# Fitting a nanobody to the acidic strands of a DUF1292 protein

How does a binder grip a surface that mixes negative charges with greasy side chains? Carboxylates are costly to pull out of water, while the valines and isoleucines beside them favor burial. That is the problem posed by the strands of our target, a DUF1292 domain-containing protein from Bacillota.

Target sequence: MTEVEVVTLEDGKDYTVVKEKQLDGITYLYLVSDDEEVAIRKVEAINGIDMIVTLDTDEEFDKVAEAFRD

Starting nanobody: QVQLQESGGGLVMTGGSLRLSCAVSGRTDSIFFVAWFRQAPGKEREFVSGMLWSDGSTYSADSVKDRFTISRDKTKNTVYLQMNSLKPEDTAVYYCAARRSRSRYVDLSEYAYAYWGQGTQVTVSS

Predicted complex (target, then binder):
Amino acid sequence: MTEVEVVTLEDGKDYTVVKEKQLDGITYLYLVSDDEEVAIRKVEAINGIDMIVTLDTDEEFDKVAEAFRD
Amino acid sequence: QVQLQESGGGLVMTGGSLRLSCAVSGRTDSIFFVAWFRQAPGKEREFVSGMLWSDGSTYSADSVKDRFTISRDKTKNTVYLQMNSLKPEDTAVYYCAARRSRSRYVDLSEYAYAYWGQGTQVTVSS
């Protein structure tokens, strides 16, 4: 249970998956880079592949960011 | 470790078809995801189509999903990109790339890929 999951984003940085939350059936990821930059992404399963994608709207972002503060 | 060699590029007319090949060799059991990227002059390299190595599940960018198909011949360790209904905007250098797993998630960033081929030029003329 202690394996660290890492993803690489478009800025070329590696991010650790620090938190995961499911909201309305969608999995969201809280990501932190080695230089402590924060990113939020969601998972879309397409053809059985769990793809990391950006959030669609500012409204979605605001909801998810609030959920991670709790 | 993993070597990738593209072939099959060339000049083709608008509406034509072309099949790219990517020969994969080395420690192929370490591969998690294989993808085609492309880079047009003056543009950033962009994801085109990819495949999970384990079961062959595929994902293609919206701009090509109706026209391009990624596939694999397991007996030859070769990955293909079948490109149909080609348009001038498909003109680019096409790259084959591979990555190992570092999570259960697939990120589409080119920076996640450790192994790259040399590229093959595709030119689509009007």
């Amino acid at each position: 249970m202690t394996e660290v999951e890492v993803v690489t984003l478009e800025d070329g940085k590696d991010y650790t998956v620090v938190k995961e939350k499911q909201l309305d059936g969608i999995t969201y990821l809280y990501l932190v880079s080695d230089d402590e930059e924060v990113a939020i992404r969601k998972v879309e399963a397409i053809n059985g592949i769990d793809m990391i994608v950006t959030l669609d709207t500012d409204e979605e972002f605001d909801k998810v960011a609030e959920a991670f503060r709790d | 470790q993993v070597q990738l060699q593209e072939s099959g590029g060339g000049l083709v007319m608008t509406g034509g078809s072309l099949r790219l090949s990517c020969a994969v060799s080395g420690r192929t059991d370490s591969i998690f995801f294989v993808a085609w990227f492309r880079q047009a002059p003056g543009k950033e390299r962009e994801f085109v189509s990819g495949m999970l190595w384990s079961d062959g599940s595929t994902y293609s960018a919206d701009s090509v999903k109706d026209r391009f198909t990624i596939s694999r011949d397991k007996t030859k360790n070769t990955v293909y990109l079948q490109m149909n209904s080609l348009k001038p905007e498909d003109t680019a250098v096409y790259y084959c790339a591979a990555r190992r797993s570092r999570s259960r998630y697939v990120d589409l960033s080119e920076y996640a890929y450790a192994y790259w081929g040399q590229g093959t030029q595709v030119t689509v003329s009007s």

The structures and binding effects described here may be plausible, but all are computed, not measured. Numbering runs sequentially along each chain, with no antibody scheme. Each mutant carries substitutions in the running best, initially the starting nanobody.

## The CDR3 and CDR2 loops

Problem: Binder Y105 hydrogen-bonds to target E20 and rests against L29, V43, D50 and I52, while binder A112 grazes target T8. What does Y105->P + A112->L do?

Solution: Predicted binding is much weaker, and no reliable complex emerges. Losing tyrosine's ring and hydroxyl is a likely cause, though the leucine may contribute.

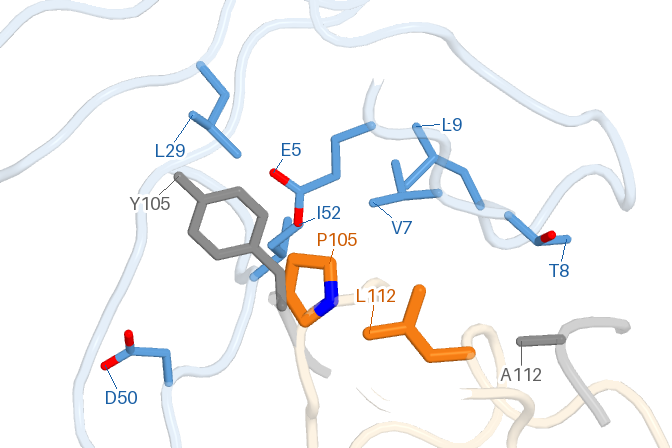
Y105->P + A112->L near target T8, L29, D50 and I52, with old side chains gray, new ones orange and target residues blue. The close-ups each come from a single predicted structure, whose polar contacts are dashed; the discussion ignores those that don't recur across predictions.

Problem: Binder R102 pairs backbones with target V6, hydrogen-bonds to T8 and forms a salt bridge with D14. Binder L108 touches target M51. How does R102->H + L108->G fare?

Solution: Computed binding drops sharply, leaving the binder's placement uncertain. Histidine, shorter and mostly neutral, probably cannot keep the salt bridge, and glycine has no side chain to offer the methionine.

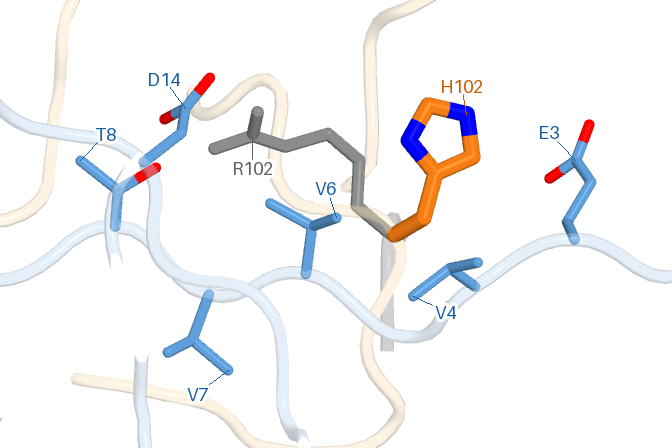
R102->H near target V6, T8 and D14.

Problem: Binder L52 leans on target I49, and binder D107 skims target V7 and T8. What follows from L52->N + D107->S?

Solution: This is a poorer predicted binder, with no dependable model of its contacts. Polar asparagine may suit the isoleucine badly, but neither substitution is tested alone here.

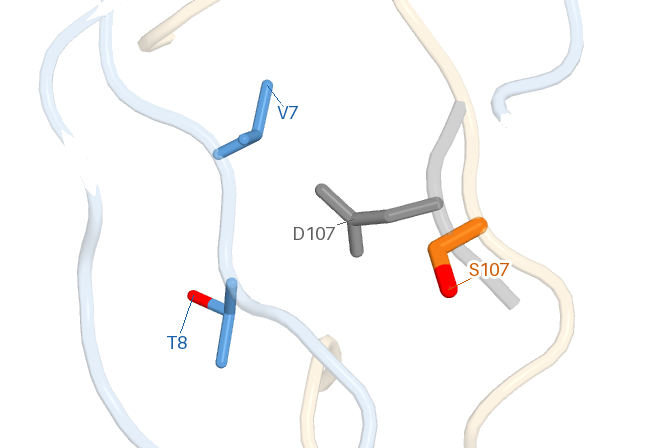
D107->S beside target V7 and T8.

Problem: Binder S57 touches target I49 and hydrogen-bonds to the N47 backbone, while binder R102 engages target V6, T8 and D14. What about S57->G + R102->Y?

Solution: Predicted binding is weaker, and the new contacts are unresolved. The cost could come from losing serine's hydroxyl, arginine's charge or both.

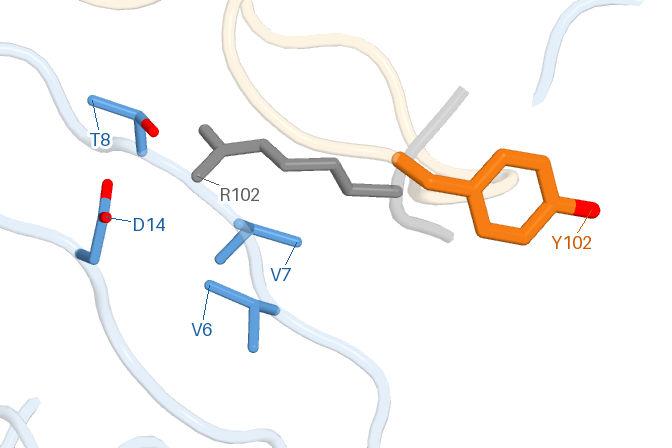
R102->Y near target V6, T8 and D14.

Problem: Binder R104 forms salt bridges with target E5 and E20, plus a backbone hydrogen bond to E5. What happens with R104->N?

Solution: Computed binding goes down. No trustworthy arrangement emerges, but a short, neutral amide is presumably a poor replacement for a positive charge between glutamates.

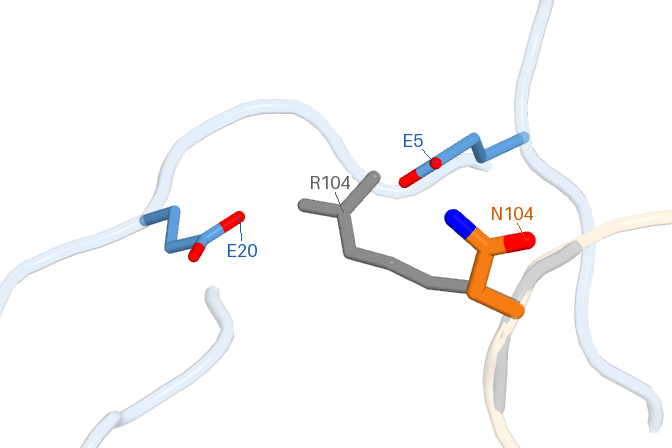
R104->N with target E5 and E20.

## The flanks and center of the site

Problem: Binder Y59 lies against target I46 and M51, and binder S109 hydrogen-bonds to the target's L9 backbone. How does Y59->V + S109->N compare?

Solution: Predicted binding is stronger, and this becomes the running best. V59 touches target I49, while N109 hydrogen-bonds to the target's T8 backbone and contacts E10. Either new fit might help, although binder D107 now sits near the like charge of target E10.

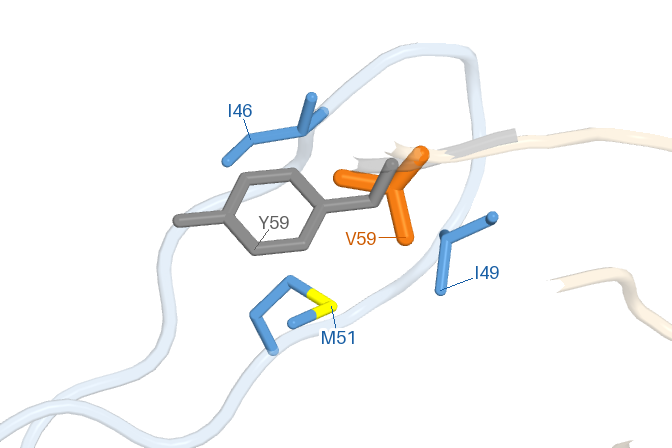
Y59->V among target I46, I49 and M51.

Problem: Binder F32 has no stable target contact, and binder D107 lies near target E10. What does F32->Y + D107->S bring?

Solution: Computed binding is about unchanged, so neither substitution is kept. Y32 makes no lasting contact, S107 brushes target T8, and binder F33 gains contact with target I49. Any relief of charge repulsion yields no net benefit here.

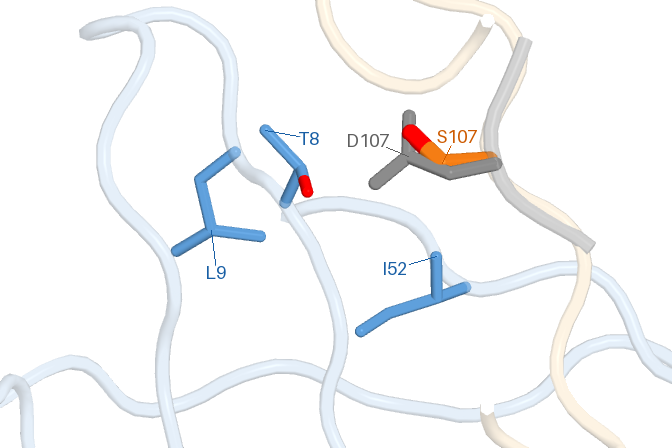
D107->S near target T8, L9 and I52.

Problem: Binder Y105 nestles among target V7, L29, V43, D50 and I52 and hydrogen-bonds to E20. Binder D107 still neighbors target E10. What comes of Y105->M + D107->H?

Solution: The mutant is a far poorer predicted binder and cannot be placed reliably. Methionine is hydrophobic but lacks the ring and hydroxyl, so greasiness alone may be insufficient, though histidine could share the blame.

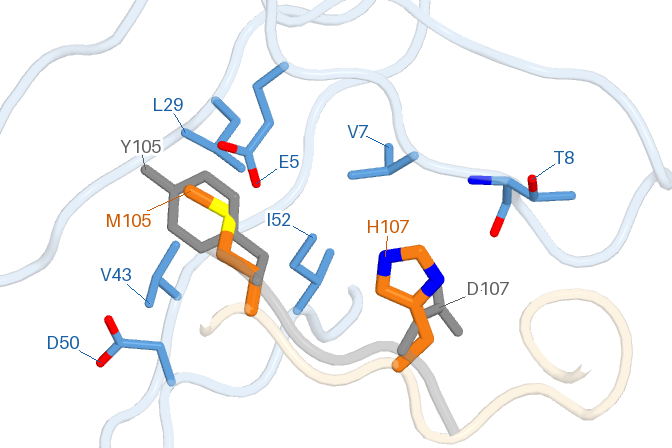
Y105->M + D107->H near target V7, L29, V43 and I52.

Problem: Binder L52 contacts target I49, and binder R102 spans target V6, T8 and D14. How does L52->N + R102->Y turn out?

Solution: Predicted binding is much weaker, with no convincing bound structure. Giving up a hydrophobic contact and a salt bridge together is a plausible explanation.

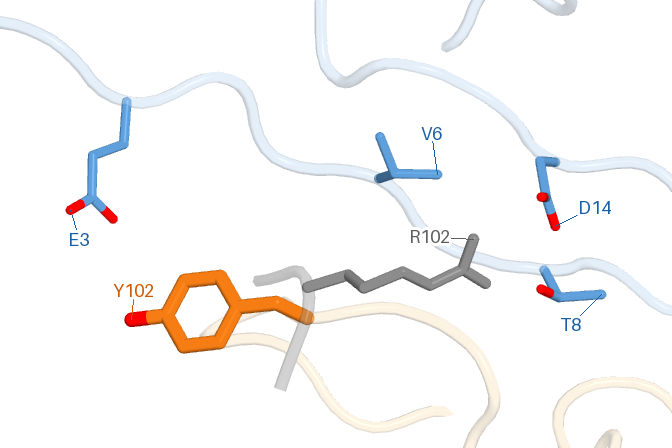
R102->Y beside target V6, T8 and D14.

Problem: Binder R104 bridges target E5 and E20, while binder N109 meets target T8 and E10. What is the effect of R104->N + N109->S?

Solution: Computed binding falls steeply, and the geometry is uncertain. R104->N was already harmful alone, so the missing salt bridges probably matter again.

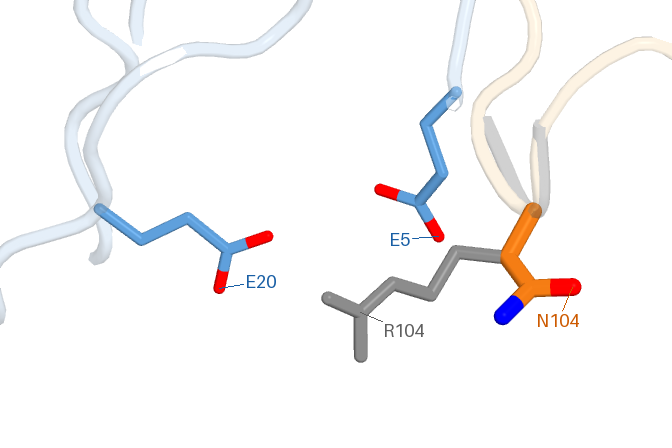
R104->N near target E5 and E20.

## Along the target's N-terminal strands

Problem: Binder N109 hydrogen-bonds to the target's T8 backbone and touches E10. What does N109->S do alone?

Solution: Predicted binding is weaker. Serine bonds to the target's L9 backbone instead and still touches E10, while binder V59 adds contacts with target I46 and M51. Asparagine is thus preferred here, perhaps because its longer amide reaches a better backbone partner.

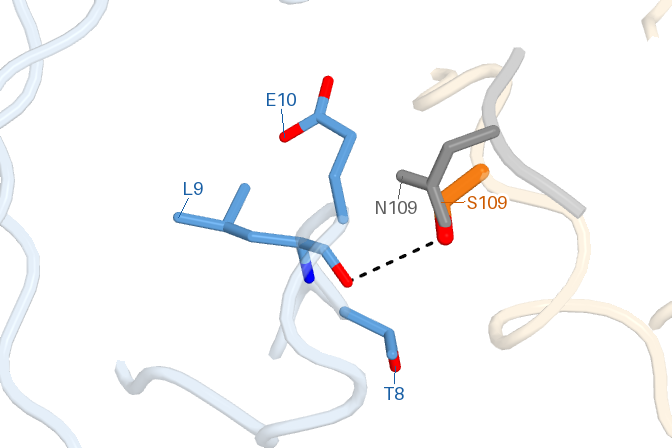
N109->S alongside target T8, L9 and E10.

Problem: Binder N109 contacts target T8 and E10, and binder Y111 lies over target E10 and G12. What about N109->W + Y111->F?

Solution: This is a much poorer predicted binder. W109 rests against target L9 and E10, F111 keeps tyrosine's contacts, and binder D107 is no longer close to target E10. The hydrogen bond to target T8 is gone, which may explain part of the loss, along with tryptophan's bulk or the missing hydroxyl.

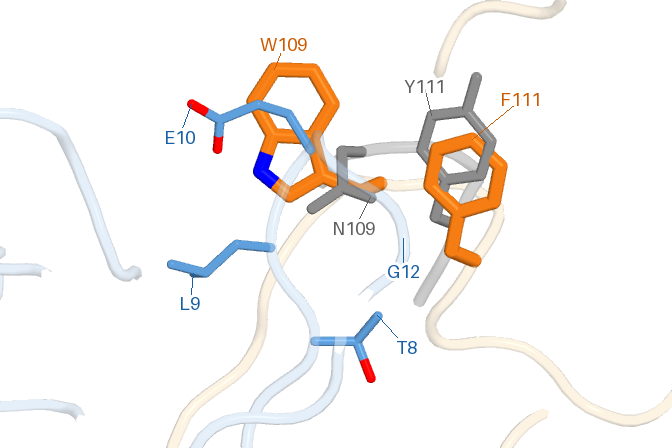
N109->W + Y111->F near target T8, L9, E10 and G12.

Problem: Binder S103 sits against target E5, and binder D107 is near target E10. Where does S103->Y + D107->Y lead?

Solution: Computed binding goes down a long way. Large rings may crowd the loop, but there is no reliable structure to confirm that.

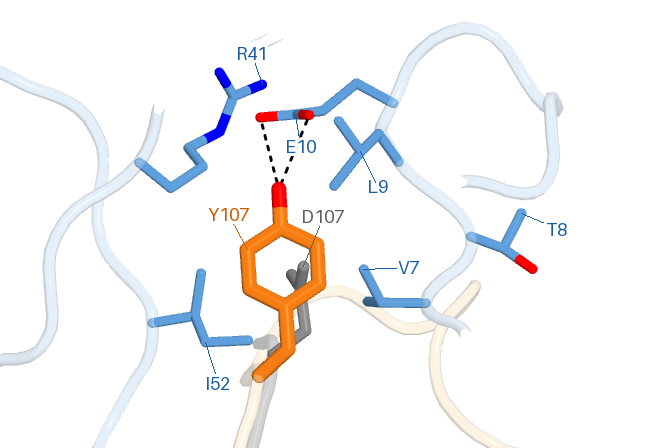
D107->Y near target T8, E10, R41 and I52.

Problem: Binder R102 holds target V6 through backbone pairing and packing, and also bonds to T8 and D14. How does R102->I fare?

Solution: Predicted binding is far weaker. Isoleucine preserves the interactions with target V6 but loses the T8 hydrogen bond and D14 salt bridge. This single substitution points to arginine's charged tip as the valuable part, consistent with the histidine and tyrosine mutants.

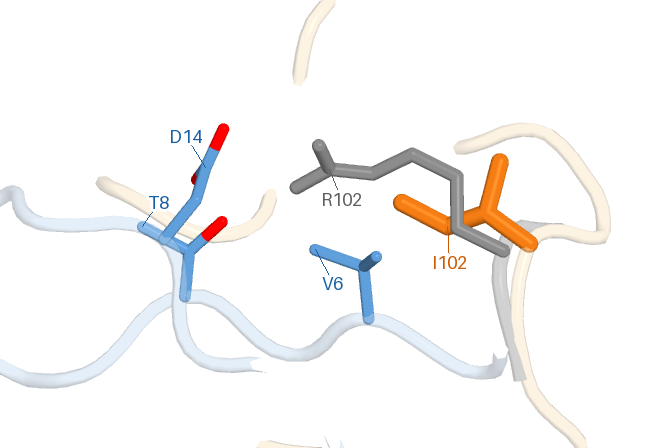
R102->I with target V6, T8 and D14.

## The rim of the interface

Problem: Neither F32 nor R99 of the binder touches the target consistently. What does F32->Y + R99->S do?

Solution: Computed binding goes up, and both substitutions join the running best. Neither new residue makes a lasting target contact, so the contacts do not explain the gain.

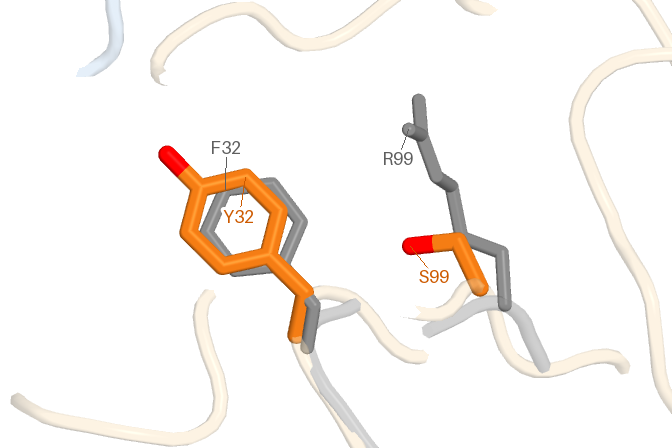
F32->Y + R99->S, with no target residue close enough to draw.

Problem: Binder D107 remains close to target E10. What happens with D107->S in this background?

Solution: The mutant is a better predicted binder and is kept. Serine only brushes target T8, so relief of charge repulsion is the likely benefit. Context seems to matter: the earlier F32->Y + D107->S mutant, which differs from this one only by retaining R99, brought no gain.

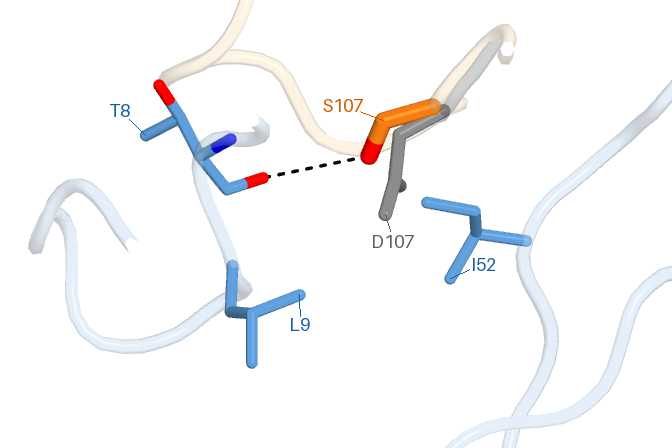
D107->S beside target T8, L9 and I52.

## The whole interface

The overall best carries F32->Y + Y59->V + R99->S + D107->S + S109->N. Its predicted binding is much stronger than the starting nanobody's, and its interface is modelled with moderate confidence.

Final nanobody: QVQLQESGGGLVMTGGSLRLSCAVSGRTDSIYFVAWFRQAPGKEREFVSGMLWSDGSTVSADSVKDRFTISRDKTKNTVYLQMNSLKPEDTAVYYCAASRSRSRYVSLNEYAYAYWGQGTQVTVSS

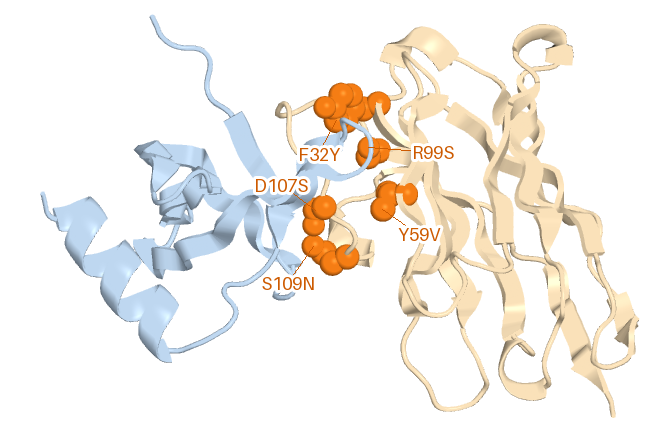
The final complex, with the target pale blue, the binder pale orange and side chains changed from the start as orange spheres.

The predictions favor a binder anchored by CDR3. Arginines at 102 and 104 answer the target's acids, D14 for the first and E5 and E20 for the second. Tyrosine at 105 covers a largely hydrophobic patch while reaching target E20, and binder V106 pairs backbones with target D50 and I52. Nonpolar side chains at 52, 59 and 108 cover target I46, I49 and M51, although, like Y105, they were only changed alongside other positions.

At the rim, the predictions favor asparagine at 109 and a small, neutral serine at 107, accompanied by binder Y32 and S99. They argue against removing either anchoring arginine and, less directly, against replacing Y105, making 52 polar, or putting bulky rings at 103, 107 and 109.